Side-chain changes in a minibinder designed against a Pseudomonas monooxygenase

The target, a monooxygenase protein from Pseudomonas, has the sequence: MTSFVYMNLQDTDYARSIVEAIVQDNPNVAIEHQPSMIRIEAQGRLEIHRETVEALTGSPWDIQEMLMYVITLGGNVVEEDDSFSLYWNN

The starting design, a minibinder of 63 residues, has the sequence: PPNLIPPHIKAVGENAEEFLERLRKAFKEKLKEEEESKEPSEEIIEQYKAFIRAIEEELKEMQ

The predicted pose of the binder on its target:
């Protein structure tokens, strides 16, 4: 059974742009809006890509600034120059 | 200015401690850069400090 990776973001205009990018690049992602928070879940793997984020925001993407909006995350983290990923091993 | 929800970060994963230690270092560098910038923002400085404290609290709970 593959575990879900997850990321809960503070609900801001910036975070909503990140969510839009996630939905474009992760077709099976689940998004739940709650008061002040956006819950993001994906089975096994979630990838956030710089190209998609910057196309939506019109600004350079600073992955670490995004992480200030994170309340919780679950998964093994891989940070690369052009992406941020969460995954679980089998 | 502070958000309605105070900054806090909880990370679960096999590399969570390593991730948080790298993040703490990165934000200490960001804080120094903002403090030394031409026009430092007090709001940004306080946000970075609050986030660094949240990272340190989570790391402490893992130890």
């Amino acid at each position: 059974m593959t575990s879900f990776v997850y990321m809960n973001l503070q609900d801001t205009d910036y975070a909503r742009s990140i969510v839009e990018a996630i939905v474009q690049d992760n077709p099976n992602v689940a998004i739940e809006h709650q008061p002040s928070m956006i819950r993001i879940e994906a089975q096994g793997r979630l990838e956030i890509h710089r190209e998609t984020v910057e196309a939506l925001t019109g600004s350079p993407w600073d992955i670490q600034e995004m992480l200030m909006y994170v309340i919780t995350l679950g998964g093994n983290v891989v940070e690369e120059d052009d992406s941020f990923s969460l995954y679980w091993n089998n | 200015p502070p958000n309605l929800i105070p900054p806090h970060i909880k990370a679960v994963g096999e590399n969570a401690e390593e991730f948080l230690e790298r993040l703490r270092k990165a934000f200490k560098e960001k804080l120094k850069e903002e403090e030394e910038s031409k026009e430092p923002s007090e709001e940004i400085i306080e946000q970075y400090k609050a986030f660094i404290r949240a990272i340190e609290e989570e790391l402490k709970e893992m130890q």

The site on the target combines a helix carrying Q64, E65, L67 and M68 with neighbouring strand and loop residues from I71 to V77. The binder pairs a short strand, K10 to V12, with the backbone of target I71, L73 and G75, and the following loop meets target N76. Its two helices cover the hydrophobic L67 and M68 of the target and reach the acidic D62 and E65 beside them.

All structures and effects on binding described here come from computational prediction rather than measurement. Mutations are always in the binder, and each variant is made from and compared with the parent sequence, the best design up to that point.

The first variant, F51V, is predicted to bind far more weakly than the starting design. F51, in the binder's second helix, rests against target L67 and M68, whereas the valine variant cannot be placed reliably on the target. The smaller side chain probably leaves this hydrophobic region underfilled in the starting sequence, which remains the parent.

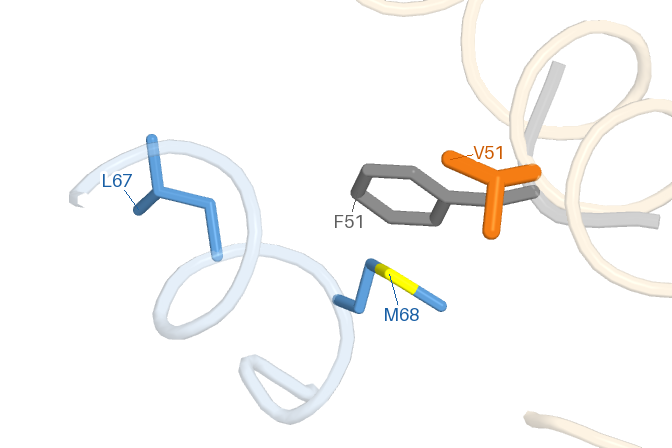
F51V beside target L67 and M68, with the old side chain in gray, the new one in orange and target residues in blue. Each close-up shows one of several predicted models, with close polar atoms joined by dashes; a bond that most other predictions lack is treated as absent in the text.

The variant combining I5P, H8Y and F27I should bind more tightly than the parent sequence. In the binder's opening loop, P5 grazes target Q10 and M68 where I5 lay against S36, and Y8 keeps the histidine's contact with target I71. In the first helix, I27 retains target M68 but gives up Q64. These contacts do not single out a cause, and all three mutations are carried forward.

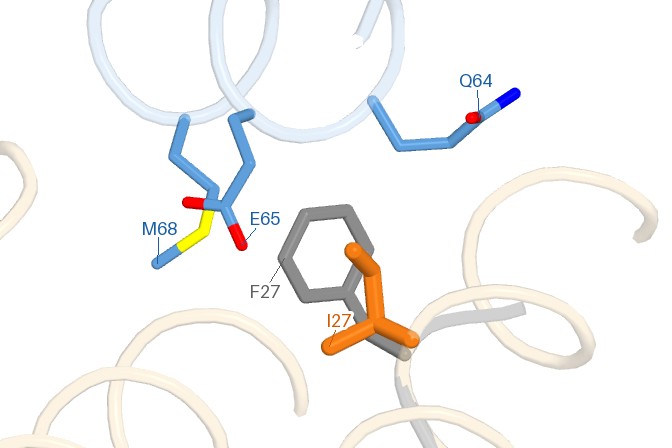
F27I with target Q64, E65 and M68.

The binder bearing L23Y and K38E is expected to hold the target less well than the parent sequence. L23, in the first helix, packs against target Q64 and L67, while Y23 keeps L67 and hydrogen bonds to the backbone of L67 and M68. Elsewhere, binder F19 loses target F84, F51 loses target L67, and Y48 loses its hydrogen bond to target E65. Loop position 38 makes no lasting contact in either form, which points tentatively to the tyrosine. Neither mutation is kept.

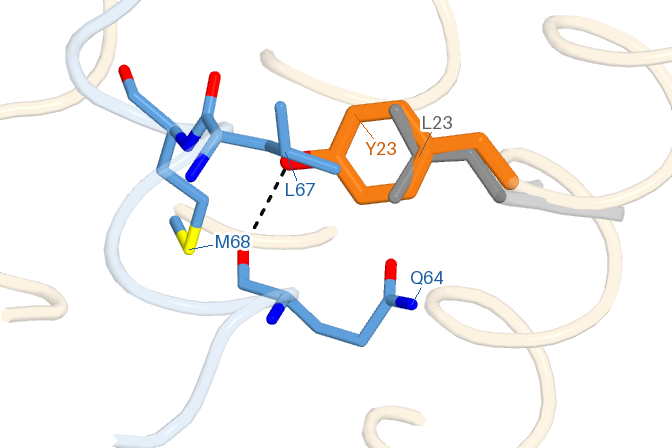
L23Y with target Q64, L67 and M68.

When L4F, V12I and L23Y are put into the binder, predicted affinity falls, and the parent sequence stands. F4 settles against target Q10, which L4 only brushes, and I12 preserves the strand's backbone hydrogen bonds to target L73 and G75. Y23 behaves as before, with the same losses at binder F19, Y48 and F51, suggesting that the shared mutation disturbs its neighbours.

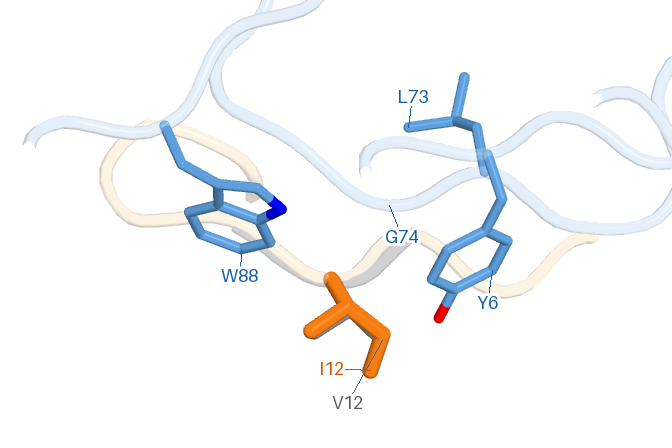
V12I with target Y6, L73, G74 and W88.

The affinity of the I27M, K30F and Q47R variant is estimated to be far lower than that of the parent sequence. M27 reaches target Q64 as well as M68, and R47, in the second helix, loses a marginal contact with M68. F30, in the first helix, still meets target Q64 but cannot form the lysine's salt bridge to D62. Losing that charge pair is a plausible cause, despite a new one between binder R22 and target E79, but it is not isolated here. The variant is discarded.

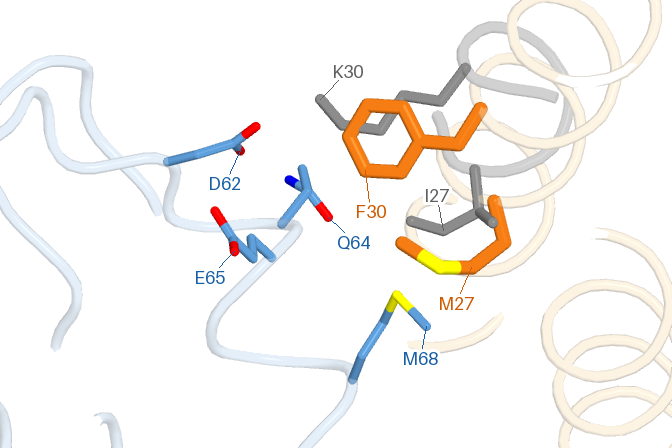
K30F and I27M with target D62, Q64, E65 and M68.

If we introduce E14L, K30E and F51A, the prediction is much looser binding, with no dependable arrangement of the complex. Leucine cannot reproduce the side-chain hydrogen bond from E14 to target N76, glutamate at position 30 would face the like charge of target D62, and alanine removes the ring covering target L67 and M68. Any of these could contribute, and none is retained.

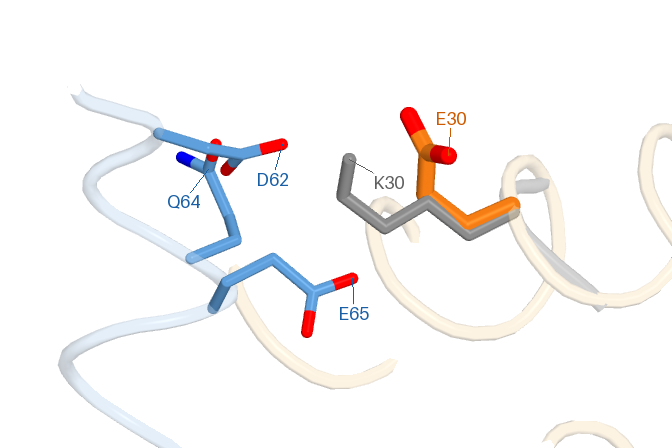
K30E with target D62, Q64 and E65, the variant being superimposed on the parent's pose.

The next variant carries the reversions P5I and I27F, and is computed to bind more weakly than the parent sequence. I5 lies against target Q10 and F27 regains target Q64, but binder Y48 loses its hydrogen bond to target E65. Since Y8 is present in both designs, the comparison supports a benefit from P5 and I27 as a pair, and both stay.

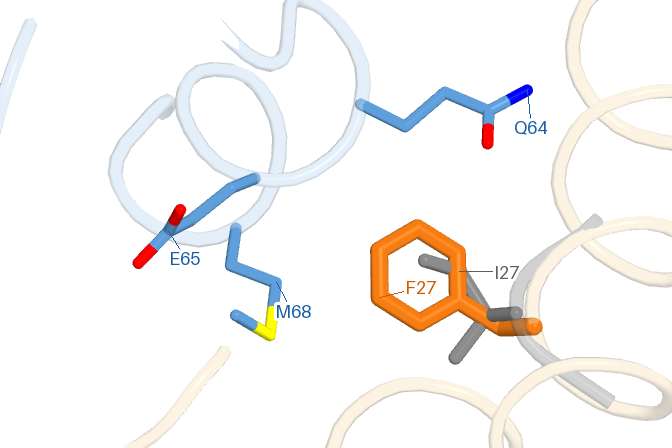
I27F with target Q64, E65 and M68.

The variant with L23Y alone should bind less tightly than the parent sequence. Y23 keeps the leucine's packing against target Q64 and L67 and adds hydrogen bonds to the backbone of Q64, L67 and M68, yet binder F51 again loses target L67. One reading is that two aromatic rings crowd the same surface, at a cost the new hydrogen bonds do not repay. The parent is unchanged.

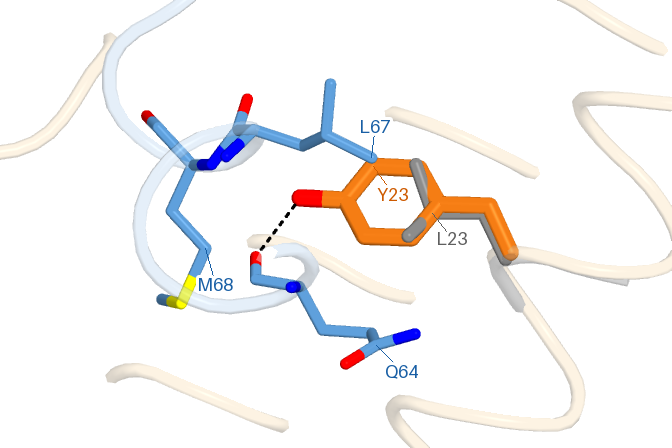
L23Y beside Q64, L67 and M68 of the target.

The binder bearing L23Y and F51V is predicted to hold the target better than the parent sequence. Y23 covers target L67 and bonds to the backbone of L67 and M68, while V51 contacts only M68. The gain comes even though binder Y48 loses its bond to target E65. Each mutation is unfavourable alone, F51V having been tested in the starting design, so the likely explanation is compensation in size: valine makes room for tyrosine, which fills the space valine leaves. Both are carried forward.

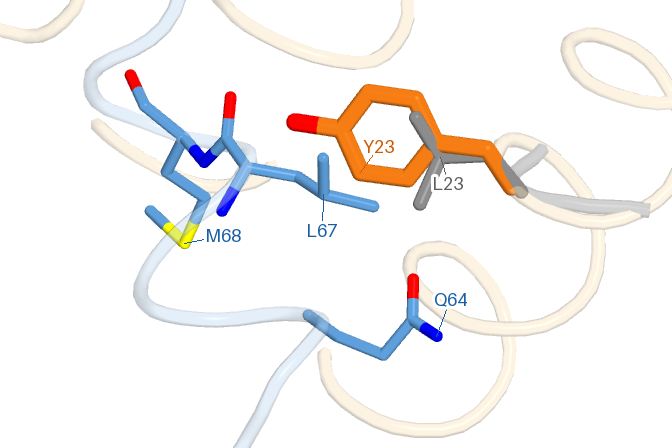
L23Y shown against target Q64, L67 and M68.

When E14P and I27V are put into this new parent, modelled affinity falls sharply. The binder adopts a different position, in which P14 has lost the glutamate's contacts with target N76 and V27 no longer reaches target M68. Proline lacks both a backbone amide hydrogen and a polar side chain, so it may suit this loop poorly, although the shorter valine could also matter. Neither is kept.

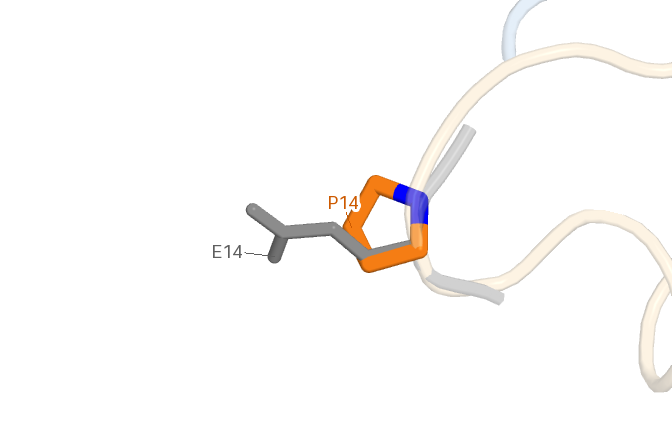
E14P, with the parent binder superimposed on the variant's pose.

The affinity of the R22W and I27W variant is estimated to be far below that of the parent sequence, which is retained. In the parent's first helix, R22 skims target V77 and I27 sits on target M68. The variant has no reliable bound structure, so crowding by the two large indole rings is only a conjecture.

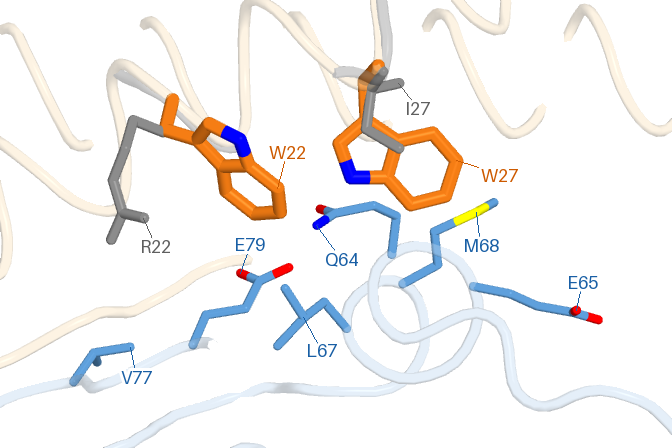
R22W and I27W, overlaid on the parent's pose, with target Q64, E65, L67, M68, V77 and E79.

If we introduce E14Q and N15Q, much looser binding is expected. In the parent sequence, both loop residues lie against target N76, with E14 hydrogen bonding to it and N15 to the backbone of target V77. The variant cannot be positioned with confidence and is dropped. Although conservative, the mutations remove a charge and lengthen a side chain, which suggests that this loop needs a precise polar fit.

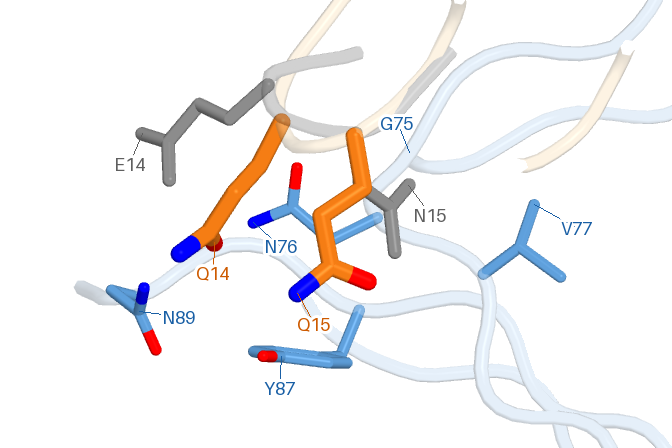
E14Q and N15Q, overlaid on the parent's pose, with target G75, N76, V77, Y87 and N89.

A variant with Y8M, A11I and Y23M is predicted to bind far more weakly than the parent sequence. M8 keeps little of the tyrosine's contact with target I71, while I11 meets target L73 as alanine does. M23 still touches target L67 but has no hydroxyl to offer the backbone of L67 and M68. Either lost tyrosine may be responsible, as may the added bulk at position 11, and the parent stands.

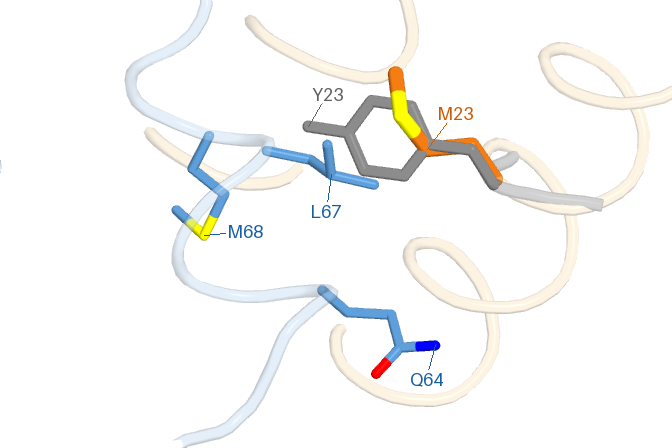
Y23M with target Q64, L67 and M68.

The K10F and K30T variant should bind much less tightly than the parent sequence. F10 preserves the backbone pairing with target I71 and L73 and the packing against T72. T30 hydrogen bonds to target Q64 but forfeits the salt bridge to D62. Contacts along the binder's first helix also shift, with F19 exchanging target F84 for E79, R22 pairing with E79, and I27 replacing A26 against target Q64. This makes position 30 the likelier cause, and neither mutation is kept.

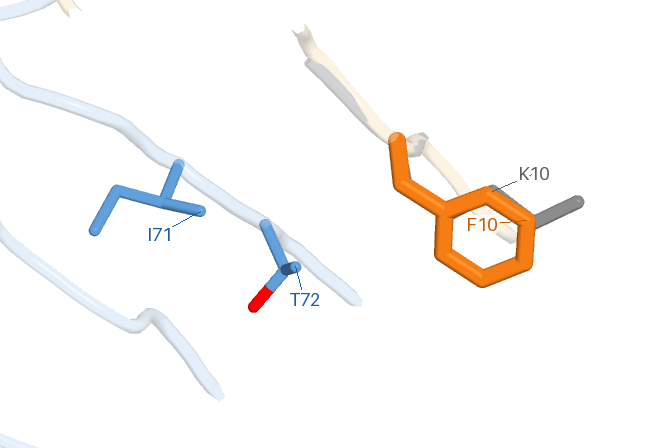
K10F with target I71 and T72.

The binder bearing F19K is expected to hold the target far less well than the parent sequence. F19, in the first helix, occupies a hydrophobic patch formed by target L67, L73, V77 and F84, and the lysine variant yields no trustworthy complex. Replacing the ring presumably sacrifices this packing and brings a charge into nonpolar surroundings, so F19 stays.

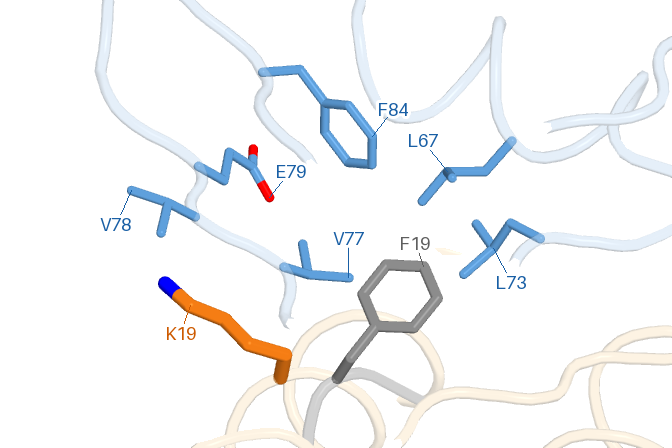
F19K with target L67, L73, V77, V78, E79 and F84.

When L4F is put into the binder alone, predicted affinity rises. L4 makes a backbone hydrogen bond to target Q10, whereas F4 lies against target M68 and Y69, and binder N3 takes over the bond to Q10. Target E65 also gains a salt bridge from binder K30 and recovers its hydrogen bond from Y48. The ring appears to extend the hydrophobic cover of the target helix, a benefit not evident in its earlier combination with V12I and L23Y. L4F joins the parent sequence.

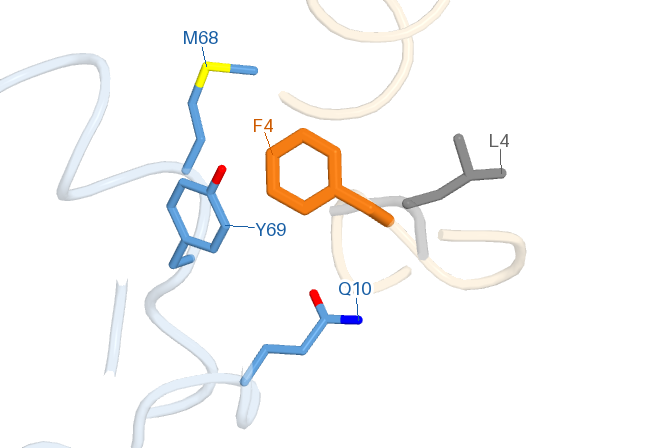
L4F with target Q10, M68 and Y69.

The K30Q variant's affinity is estimated to be far lower than that of the parent sequence. K30 forms salt bridges with target D62 and E65, while the neutral glutamine makes no persistent contact. Binder F4, F19 and Y48 also lose target M68, F84 and E65 respectively, and F19 and R22 again engage target E79. This single mutation supports the inference that a positive charge here anchors the first helix, consistent with the variants carrying phenylalanine, glutamate or threonine. K30 is retained.

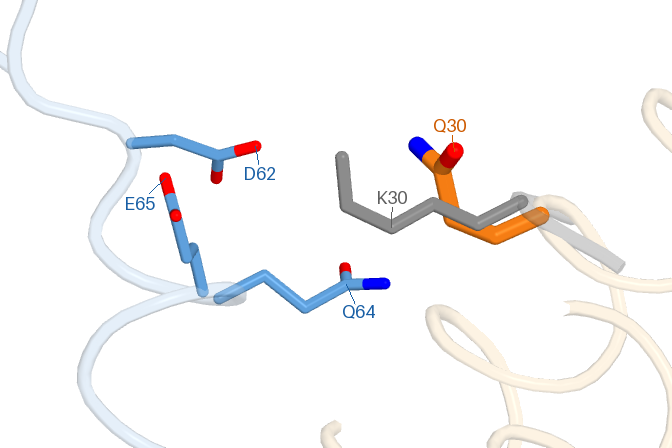
K30Q with target D62, Q64 and E65.

If we introduce A11S, computed binding stays about the same. A11, in the binder strand, rests on target L73, which serine touches only lightly, and the bond from binder Y48 to target E65 is lost. A small polar residue seems to be tolerated, perhaps because the strand attaches mainly through its backbone. With no clear gain, the parent sequence keeps alanine.

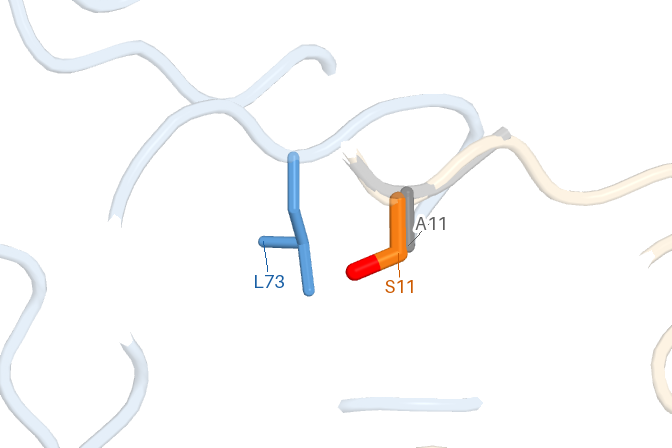
A11S with target L73.

The best design overall therefore carries L4F, I5P, H8Y, L23Y, F27I and F51V. It is predicted to bind far better than the starting design, with a confidently modelled interface.

Its sequence is: PPNFPPPYIKAVGENAEEFLERYRKAIKEKLKEEEESKEPSEEIIEQYKAVIRAIEEELKEMQ

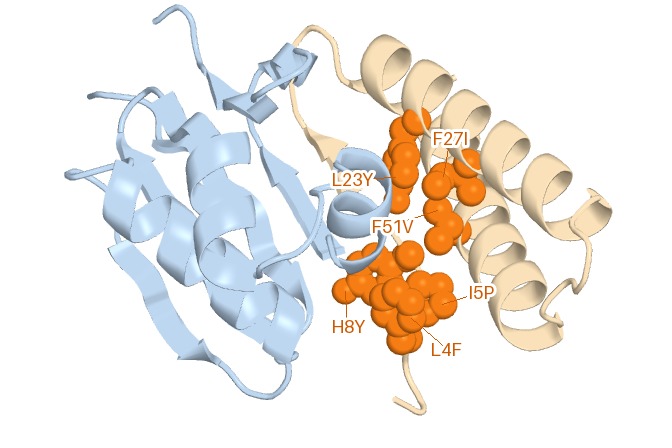
The final complex, with the target in pale blue, the binder in pale orange and side chains that differ from the starting design as orange spheres.

Taken together, the predictions favour a binder that pairs its backbone with target I71, L73 and G75 through positions 10 and 12, and presents two side-chain anchors. One is the aromatic F19, in the patch formed by target L67, L73, V77 and F84, and the other is the positively charged K30, beside target D62 and E65. Single mutations argue against lysine at the first and loss of charge at the second. Evidence from combined mutations also favours keeping the polar E14 and N15 against target N76 and V77, and more tentatively a ring at position 8 against target I71.

Around target L67, M68 and Y69, the predictions favour side chains whose sizes complement one another: phenylalanine at binder position 4, isoleucine at 27 together with proline at 5, and a hydrogen-bonding tyrosine at 23 matched with a small valine at 51. They disfavour tryptophans at 22 and 27 together, and either enlarging position 23 or shrinking position 51 without the compensating change at the other.